Interviewer: The surface under this antibody is a patch where two helices, neighbouring loops and some strand residues meet. It belongs to a bacterial DUF2470 domain-containing protein, the target. Here are the sequences.
Target: MAAYERLTAMNGEEAVRLAASYLKERIPLEVVAEDDHSVTLSGGDGTVTISAHSHGMETAVSVTTDQLRTSRIDIEAQHYLNQLPYQPGDKQRR
Starting antibody, heavy and light variable domains: VH: QVQLVQSGAEVKKPGSSVKVSCKSSGGSFKINRMSWVRQAPGQGLDWMGGIYVVFGFPAYAQKFQGRVTISADIFSNTAYMELNSLTSEDTAVYFCARNLSGYRAAAMDVWGQGTTVTVSS VL: QSALTQPPAVSGTPGQRVTISCSGSDSNKGFKNVNWYQQFPGTAPKLLIYSSNKRPSVVPDRFSGSKSGTSASLAISGLQSEDEAEYYCAAYDLNKFIWVFGGGTQLTVL
What does that surface offer a binder?

Designer: It offers a mix of grease and charge. Target L18, Y22 and Y80 give nonpolar or aromatic surface on the helices, and M10 and P85 add more from the loops. Around them sit the acids E13, E14 and D36, with R17 as a basic neighbour. In the starting model, heavy-chain Y52 and F55 cover the helices, the third heavy-chain loop (CDR-H3) runs along target A9 and N11, and light-chain K32 pairs with D36. Numbering is sequential along each chain. Every structure and every ranking here is computed; no laboratory measurement of affinity supports them.

Interviewer: The first variant carries heavy-chain Y52H, F55N and S101V. Better binder, worse binder, or equivalent?

Designer: A worse binder, by prediction, so the starting antibody stays the working design. There, Y52 lies against target M10, E14 and L18 and hydrogen-bonds to E14, F55 covers L18, Y80 and Q83, and S101 only grazes the A9–N11 loop. The variant's own pose is too uncertain to read contacts from. Losing aromatic surface at 52 and 55 may be what hurts, but the three edits can't be separated.

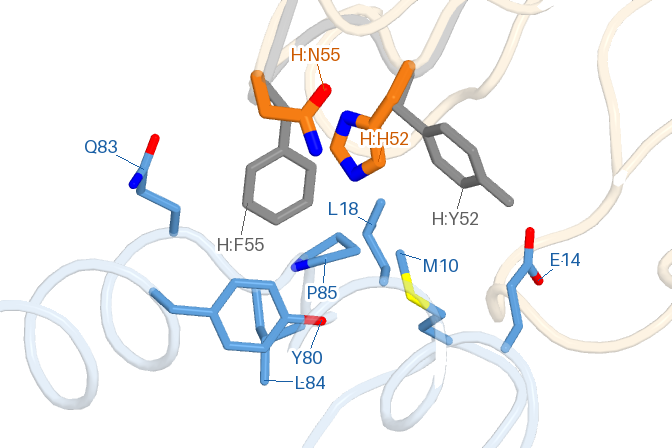
Heavy-chain F55N and Y52H, laid onto the earlier design's pose, near target M10, E14, L18, Y80, Q83, L84 and P85; old side chains are gray, new ones orange and target residues blue. Each close-up shows one of several predicted models, with close polar atoms joined by dashes; some don't hold up in repeat predictions, and the text doesn't count them.

Interviewer: Next, heavy-chain I31N and A106T go in together. Is that favourable or unfavourable for binding?

Designer: Favourable, the model predicts, and both edits are carried forward. I31 rests on target P85. N31 keeps that contact, and its side chain adds a hydrogen bond to the backbone of Y86. In CDR-H3, A106 lightly meets E14, and T106 lightly meets N11 and E14. The polar asparagine probably helps by finding a partner isoleucine can't, though the pair is only tested jointly.

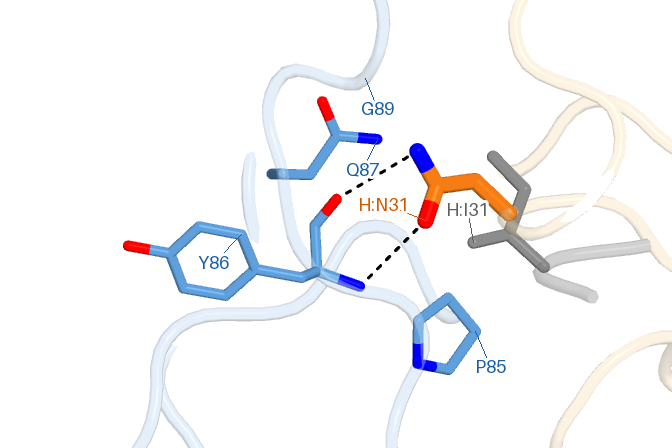
Heavy-chain I31N beside target P85, Y86, Q87 and G89.

Interviewer: On top of that come heavy-chain N32F and G102T, with light-chain Y92L. How does this variant stack up against the working design?

Designer: Far ahead of it in the predictions, so all three edits stay. F32 grazes target P88, where N32 has no steady contact. G102 only skims the loop around N11, while T102 hydrogen-bonds to N11 through its backbone. L92 gives up most of Y92's contact with E14. Nearby, heavy-chain S101 gains a hydrogen bond to E14 and Y103 reaches M57, while Y52 lets go of M10. The closer hold of CDR-H3 is a plausible reason, but no single edit earns the credit.

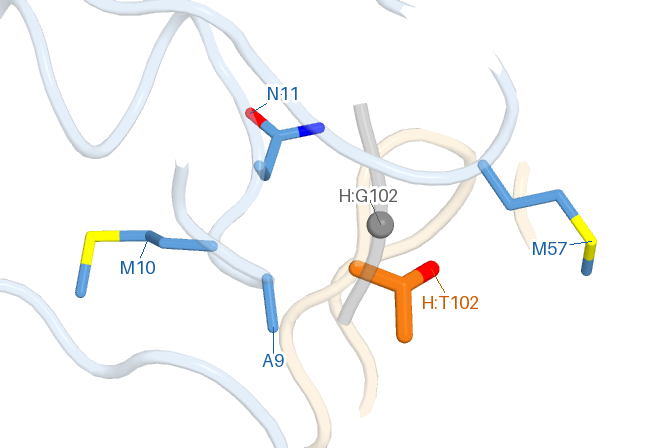
Heavy-chain G102T beside target A9, M10, N11 and M57.

Interviewer: Now heavy-chain F55Y, alone. How does the binder compare with the working design in its binding to the target?

Designer: It is predicted to bind better, and Y55 joins the working design. F55 lies against target Y22, Y80, Q83 and L84. Y55 still covers Y22, Y80 and Q83, touches L18 as well, and its side chain hydrogen-bonds to the backbones of Y80 and L84. Heavy-chain F57 also picks up S21. The likely reason is simple: tyrosine keeps the aromatic ring and adds a polar hydroxyl.

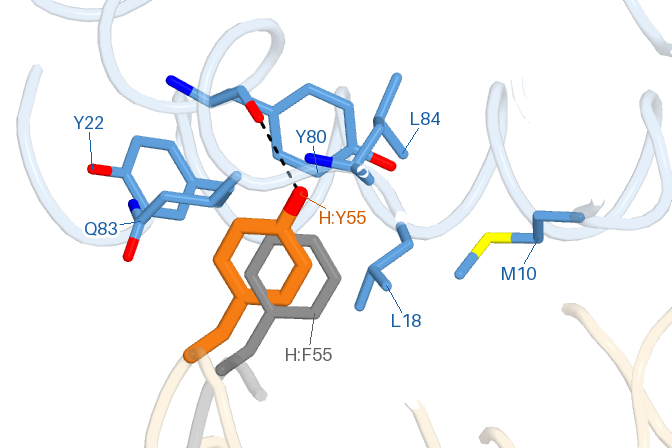
Heavy-chain F55Y beside target M10, L18, Y22, Y80, Q83 and L84.

Interviewer: What do heavy-chain Y55L and Y103F, made together, do to binding?

Designer: They weaken it badly, by prediction, and neither is kept. L55 holds on to target L18 and Q83 but loses Y22, Y80 and both hydrogen bonds. Y103, which lies on M57 and E58 and shares a backbone hydrogen bond with A9, becomes an F103 that shifts towards G12, H37, A52, H53, S54 and T59, with new backbone bonds to N11, G12 and M57. Those gains evidently don't compensate. Leucine's lack of a ring and hydroxyl may matter most, but the pair leaves that open.

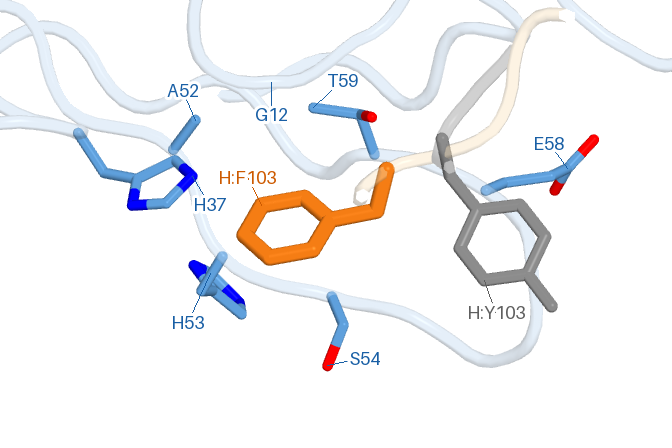
Heavy-chain Y103F beside target G12, H37, A52, H53, S54, E58 and T59.

Interviewer: Would you be so kind as to tell me whether light-chain K32N binds more tightly or more loosely than the working design?

Designer: Much more loosely, the model expects, so K32 stays. The lysine forms salt bridges with target E13 and D36. N32 keeps only a hydrogen bond to E13. Heavy-chain Y103 gains contact with S54, which doesn't make up for it. With a single edit the inference is fairly direct: this acidic spot suits a positive charge, and asparagine has none.

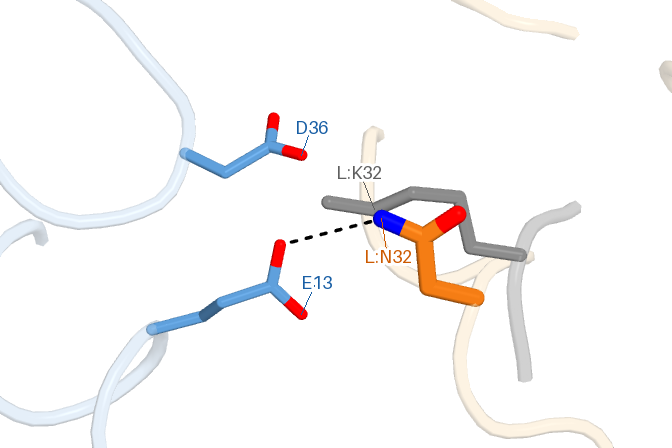
Light-chain K32N beside target E13 and D36.

Interviewer: Light-chain N95R: better binder, worse binder, or equivalent?

Designer: Roughly equivalent, by prediction, and it isn't carried forward. N95 only skims target R17 and E34, and R95 settles into no steady contact at all. The original side chain probably contributes little here, so little is lost.

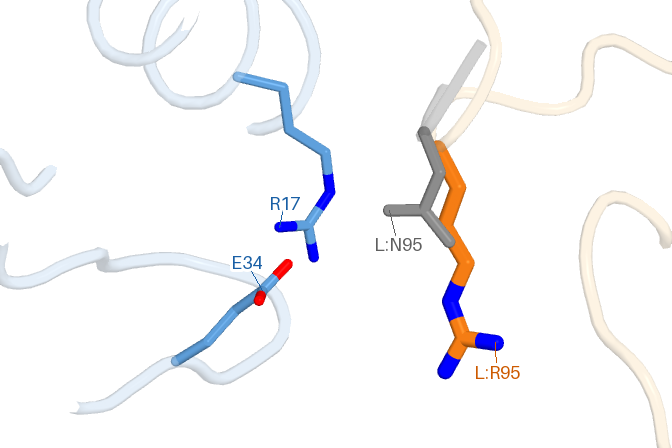
Light-chain N95R near target R17 and E34.

Interviewer: Then heavy-chain Y103P with light-chain L94F. Favourable or unfavourable?

Designer: Unfavourable, according to the predictions, so the working design is unchanged. P103 still lies on target M57 and E58 and now touches A9, but the backbone hydrogen bond to A9 is gone. F94 covers E13 and E14, just as L94 does. The missing bond could be the cause, or the bulkier phenylalanine could; this pairing can't say which.

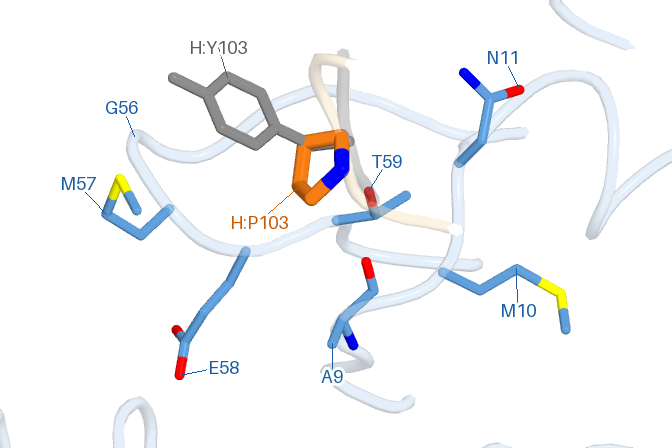
Heavy-chain Y103P beside target A9, M10, N11, G56, M57, E58 and T59.

Interviewer: So take heavy-chain Y103P by itself. How does it stack up against the working design?

Designer: About level with it, on the model's ranking, and Y103 is retained. P103 again loses the backbone bond to target A9, but its backbone bonds to N11 instead, and it stays against M57 and E58. Proline is nonpolar enough to keep M57 covered, which may be why little changes. That casts some suspicion on L94F in the previous variant, without proving it.

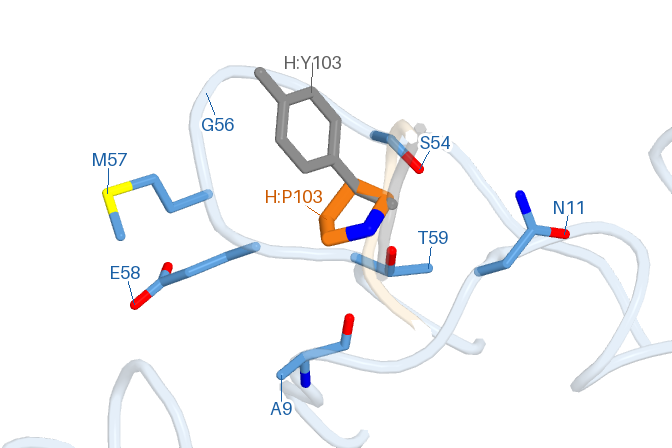
Heavy-chain Y103P beside target A9, N11, S54, G56, M57, E58 and T59.

Interviewer: Heavy-chain L100N comes next. How does the binder compare with the working design after that edit?

Designer: It is predicted to bind far worse, and L100 stays. The contacts hardly explain it: neither L100 nor N100 steadily touches the target, and the one recorded change is that neighbouring S101 loses M10. Perhaps the nonpolar leucine supports CDR-H3 from within the antibody and polar asparagine doesn't, but that is a guess.

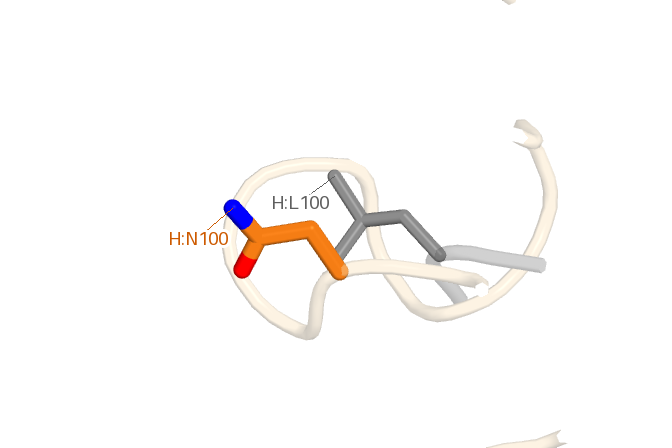
Heavy-chain L100N, with no target residue close enough to be drawn.

Interviewer: And light-chain F97L, what does that do to binding?

Designer: Nothing notable; predicted binding holds steady, and F97 remains in the working design. F97 lies on target R17, L18 and S21. L97 keeps R17 and L18 but drops S21, while heavy-chain T106 gains a hydrogen bond to E14. Leucine is nonpolar too, which is probably enough against L18.

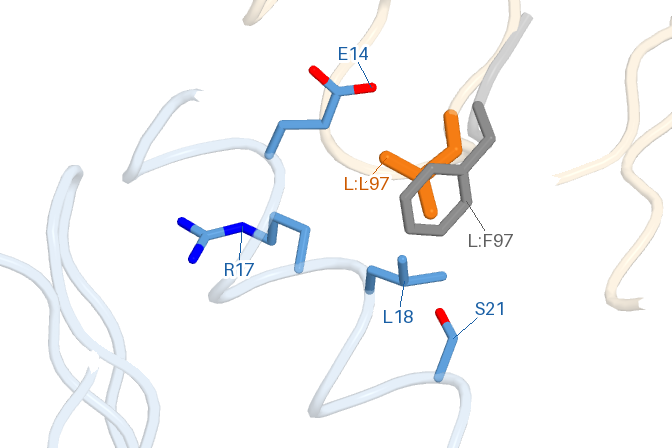
Light-chain F97L beside target E14, R17, L18 and S21.

Interviewer: Would light-chain L94F and N95R together bind the target more tightly or more loosely?

Designer: More loosely, the predictions say, so neither edit is adopted. F94 keeps L94's contacts with target E13 and E14. R95 forms a salt bridge with E34 but also presses against R17, another positive charge. Heavy-chain T106 gains a bond to E14, to no overall benefit. That like-charge clash may cancel the salt bridge. Since N95R alone comes out level, L94F or the combination is the likelier burden.

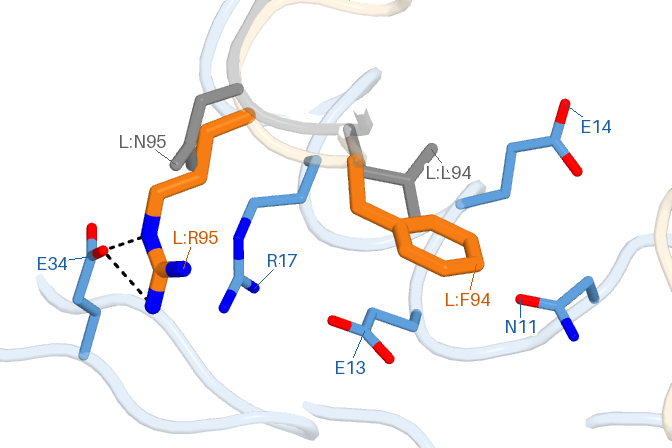
Light-chain L94F and N95R beside target N11, E13, E14, R17 and E34.

Interviewer: Three heavy-chain edits now: F57Y, S101Y and Y103R. Better, worse, or equivalent?

Designer: Worse, by prediction, and the working design stands. Y57 keeps F57's place on target L18 and S21. S101 touches M10 and hydrogen-bonds through its side chain to E14 and the backbone of N11; Y101 gives up both bonds for contact with A9, M10 and P85 and a backbone bond to Q87. R103 keeps M57 but loses A9 and E58. Neighbouring R104 takes up bonds to A9 and G56 and contacts E58, while T102 loses its bond to N11. Tyrosine's size may be displacing the loop, though the edits aren't separated.

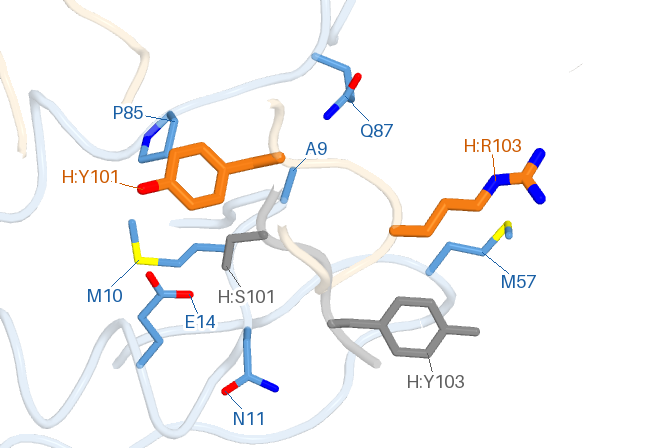
Heavy-chain S101Y and Y103R beside target A9, M10, N11, E14, M57, P85 and Q87.

Interviewer: Try heavy-chain S101L on its own, then. Is it favourable or unfavourable?

Designer: Unfavourable, the model predicts, so S101 is kept. L101 lies on target M10 and P85, but the bonds to E14 and N11 vanish. T102 also loses its backbone bond to N11, and Y103 loses A9 and E58. This time one edit is responsible, and the probable reason is that leucine's side chain can't hydrogen-bond.

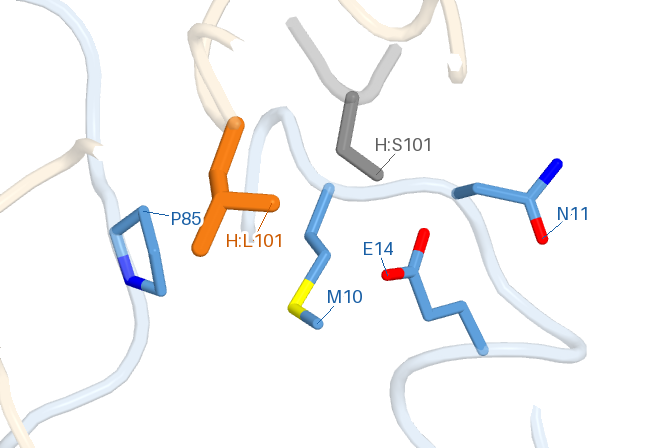
Heavy-chain S101L beside target M10, N11, E14 and P85.

Interviewer: Last question of this kind: heavy-chain V54I and Y103P with light-chain L94F. How does that variant stack up?

Designer: Behind the working design, by prediction, and nothing is carried forward. I54 makes firmer contact with target Q83 than V54 does. P103 touches A9, M57 and E58 without the backbone bond to A9, and F94 again matches L94's contacts. Whatever the larger isoleucine adds, it doesn't lift the group above the working design, and the contacts don't show which edit costs most.

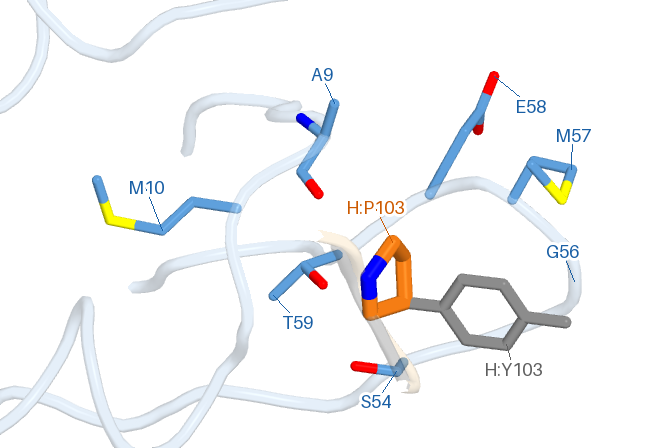
Heavy-chain Y103P beside target A9, M10, S54, G56, M57, E58 and T59.

Interviewer: Which design is the overall best, then?

Designer: The one reached with heavy-chain F55Y. It also carries heavy-chain I31N, N32F, G102T and A106T and light-chain Y92L, and it is predicted to bind far better than the starting antibody.
Final antibody: VH: QVQLVQSGAEVKKPGSSVKVSCKSSGGSFKNFRMSWVRQAPGQGLDWMGGIYVVYGFPAYAQKFQGRVTISADIFSNTAYMELNSLTSEDTAVYFCARNLSTYRATAMDVWGQGTTVTVSS VL: QSALTQPPAVSGTPGQRVTISCSGSDSNKGFKNVNWYQQFPGTAPKLLIYSSNKRPSVVPDRFSGSKSGTSASLAISGLQSEDEAEYYCAALDLNKFIWVFGGGTQLTVL

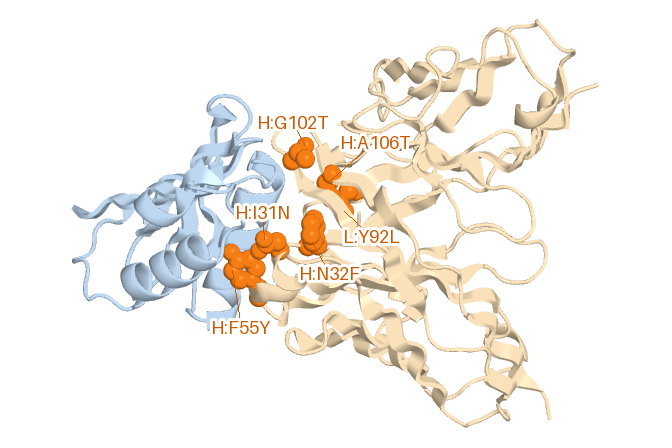
The whole final complex, with the target pale blue, the binder pale orange and the side chains that differ from the start shown as orange spheres.

Interviewer: What does this target want from a binder?

Designer: The predictions favor an aromatic side chain with a hydroxyl at heavy-chain 55, over target L18, Y22 and Y80; tyrosine beats phenylalanine there, while asparagine and leucine appear only in losing combinations. They favor a positive charge at light-chain 32, facing E13 and D36. At heavy-chain 101 they favor small, polar serine, which bonds to E14 and N11: leucine loses alone, and valine and tyrosine lose in company. Heavy-chain Y52, on E14 and L18, looks worth keeping, though it is only tested within a group.

Some positions are more forgiving. Light-chain 97 needs something nonpolar against L18, and leucine serves about as well as phenylalanine. Heavy-chain 103 accepts proline, while phenylalanine and arginine there are seen only in weaker combinations. Light-chain 95 matters little by itself.

What to avoid is trading away the charge at light-chain 32 or the hydrogen bonds of S101, and replacing heavy-chain L100 with a polar residue, even though it doesn't steadily touch the target. Be wary of phenylalanine at light-chain 94 too: every variant carrying it ranks worse, but it is never tried alone.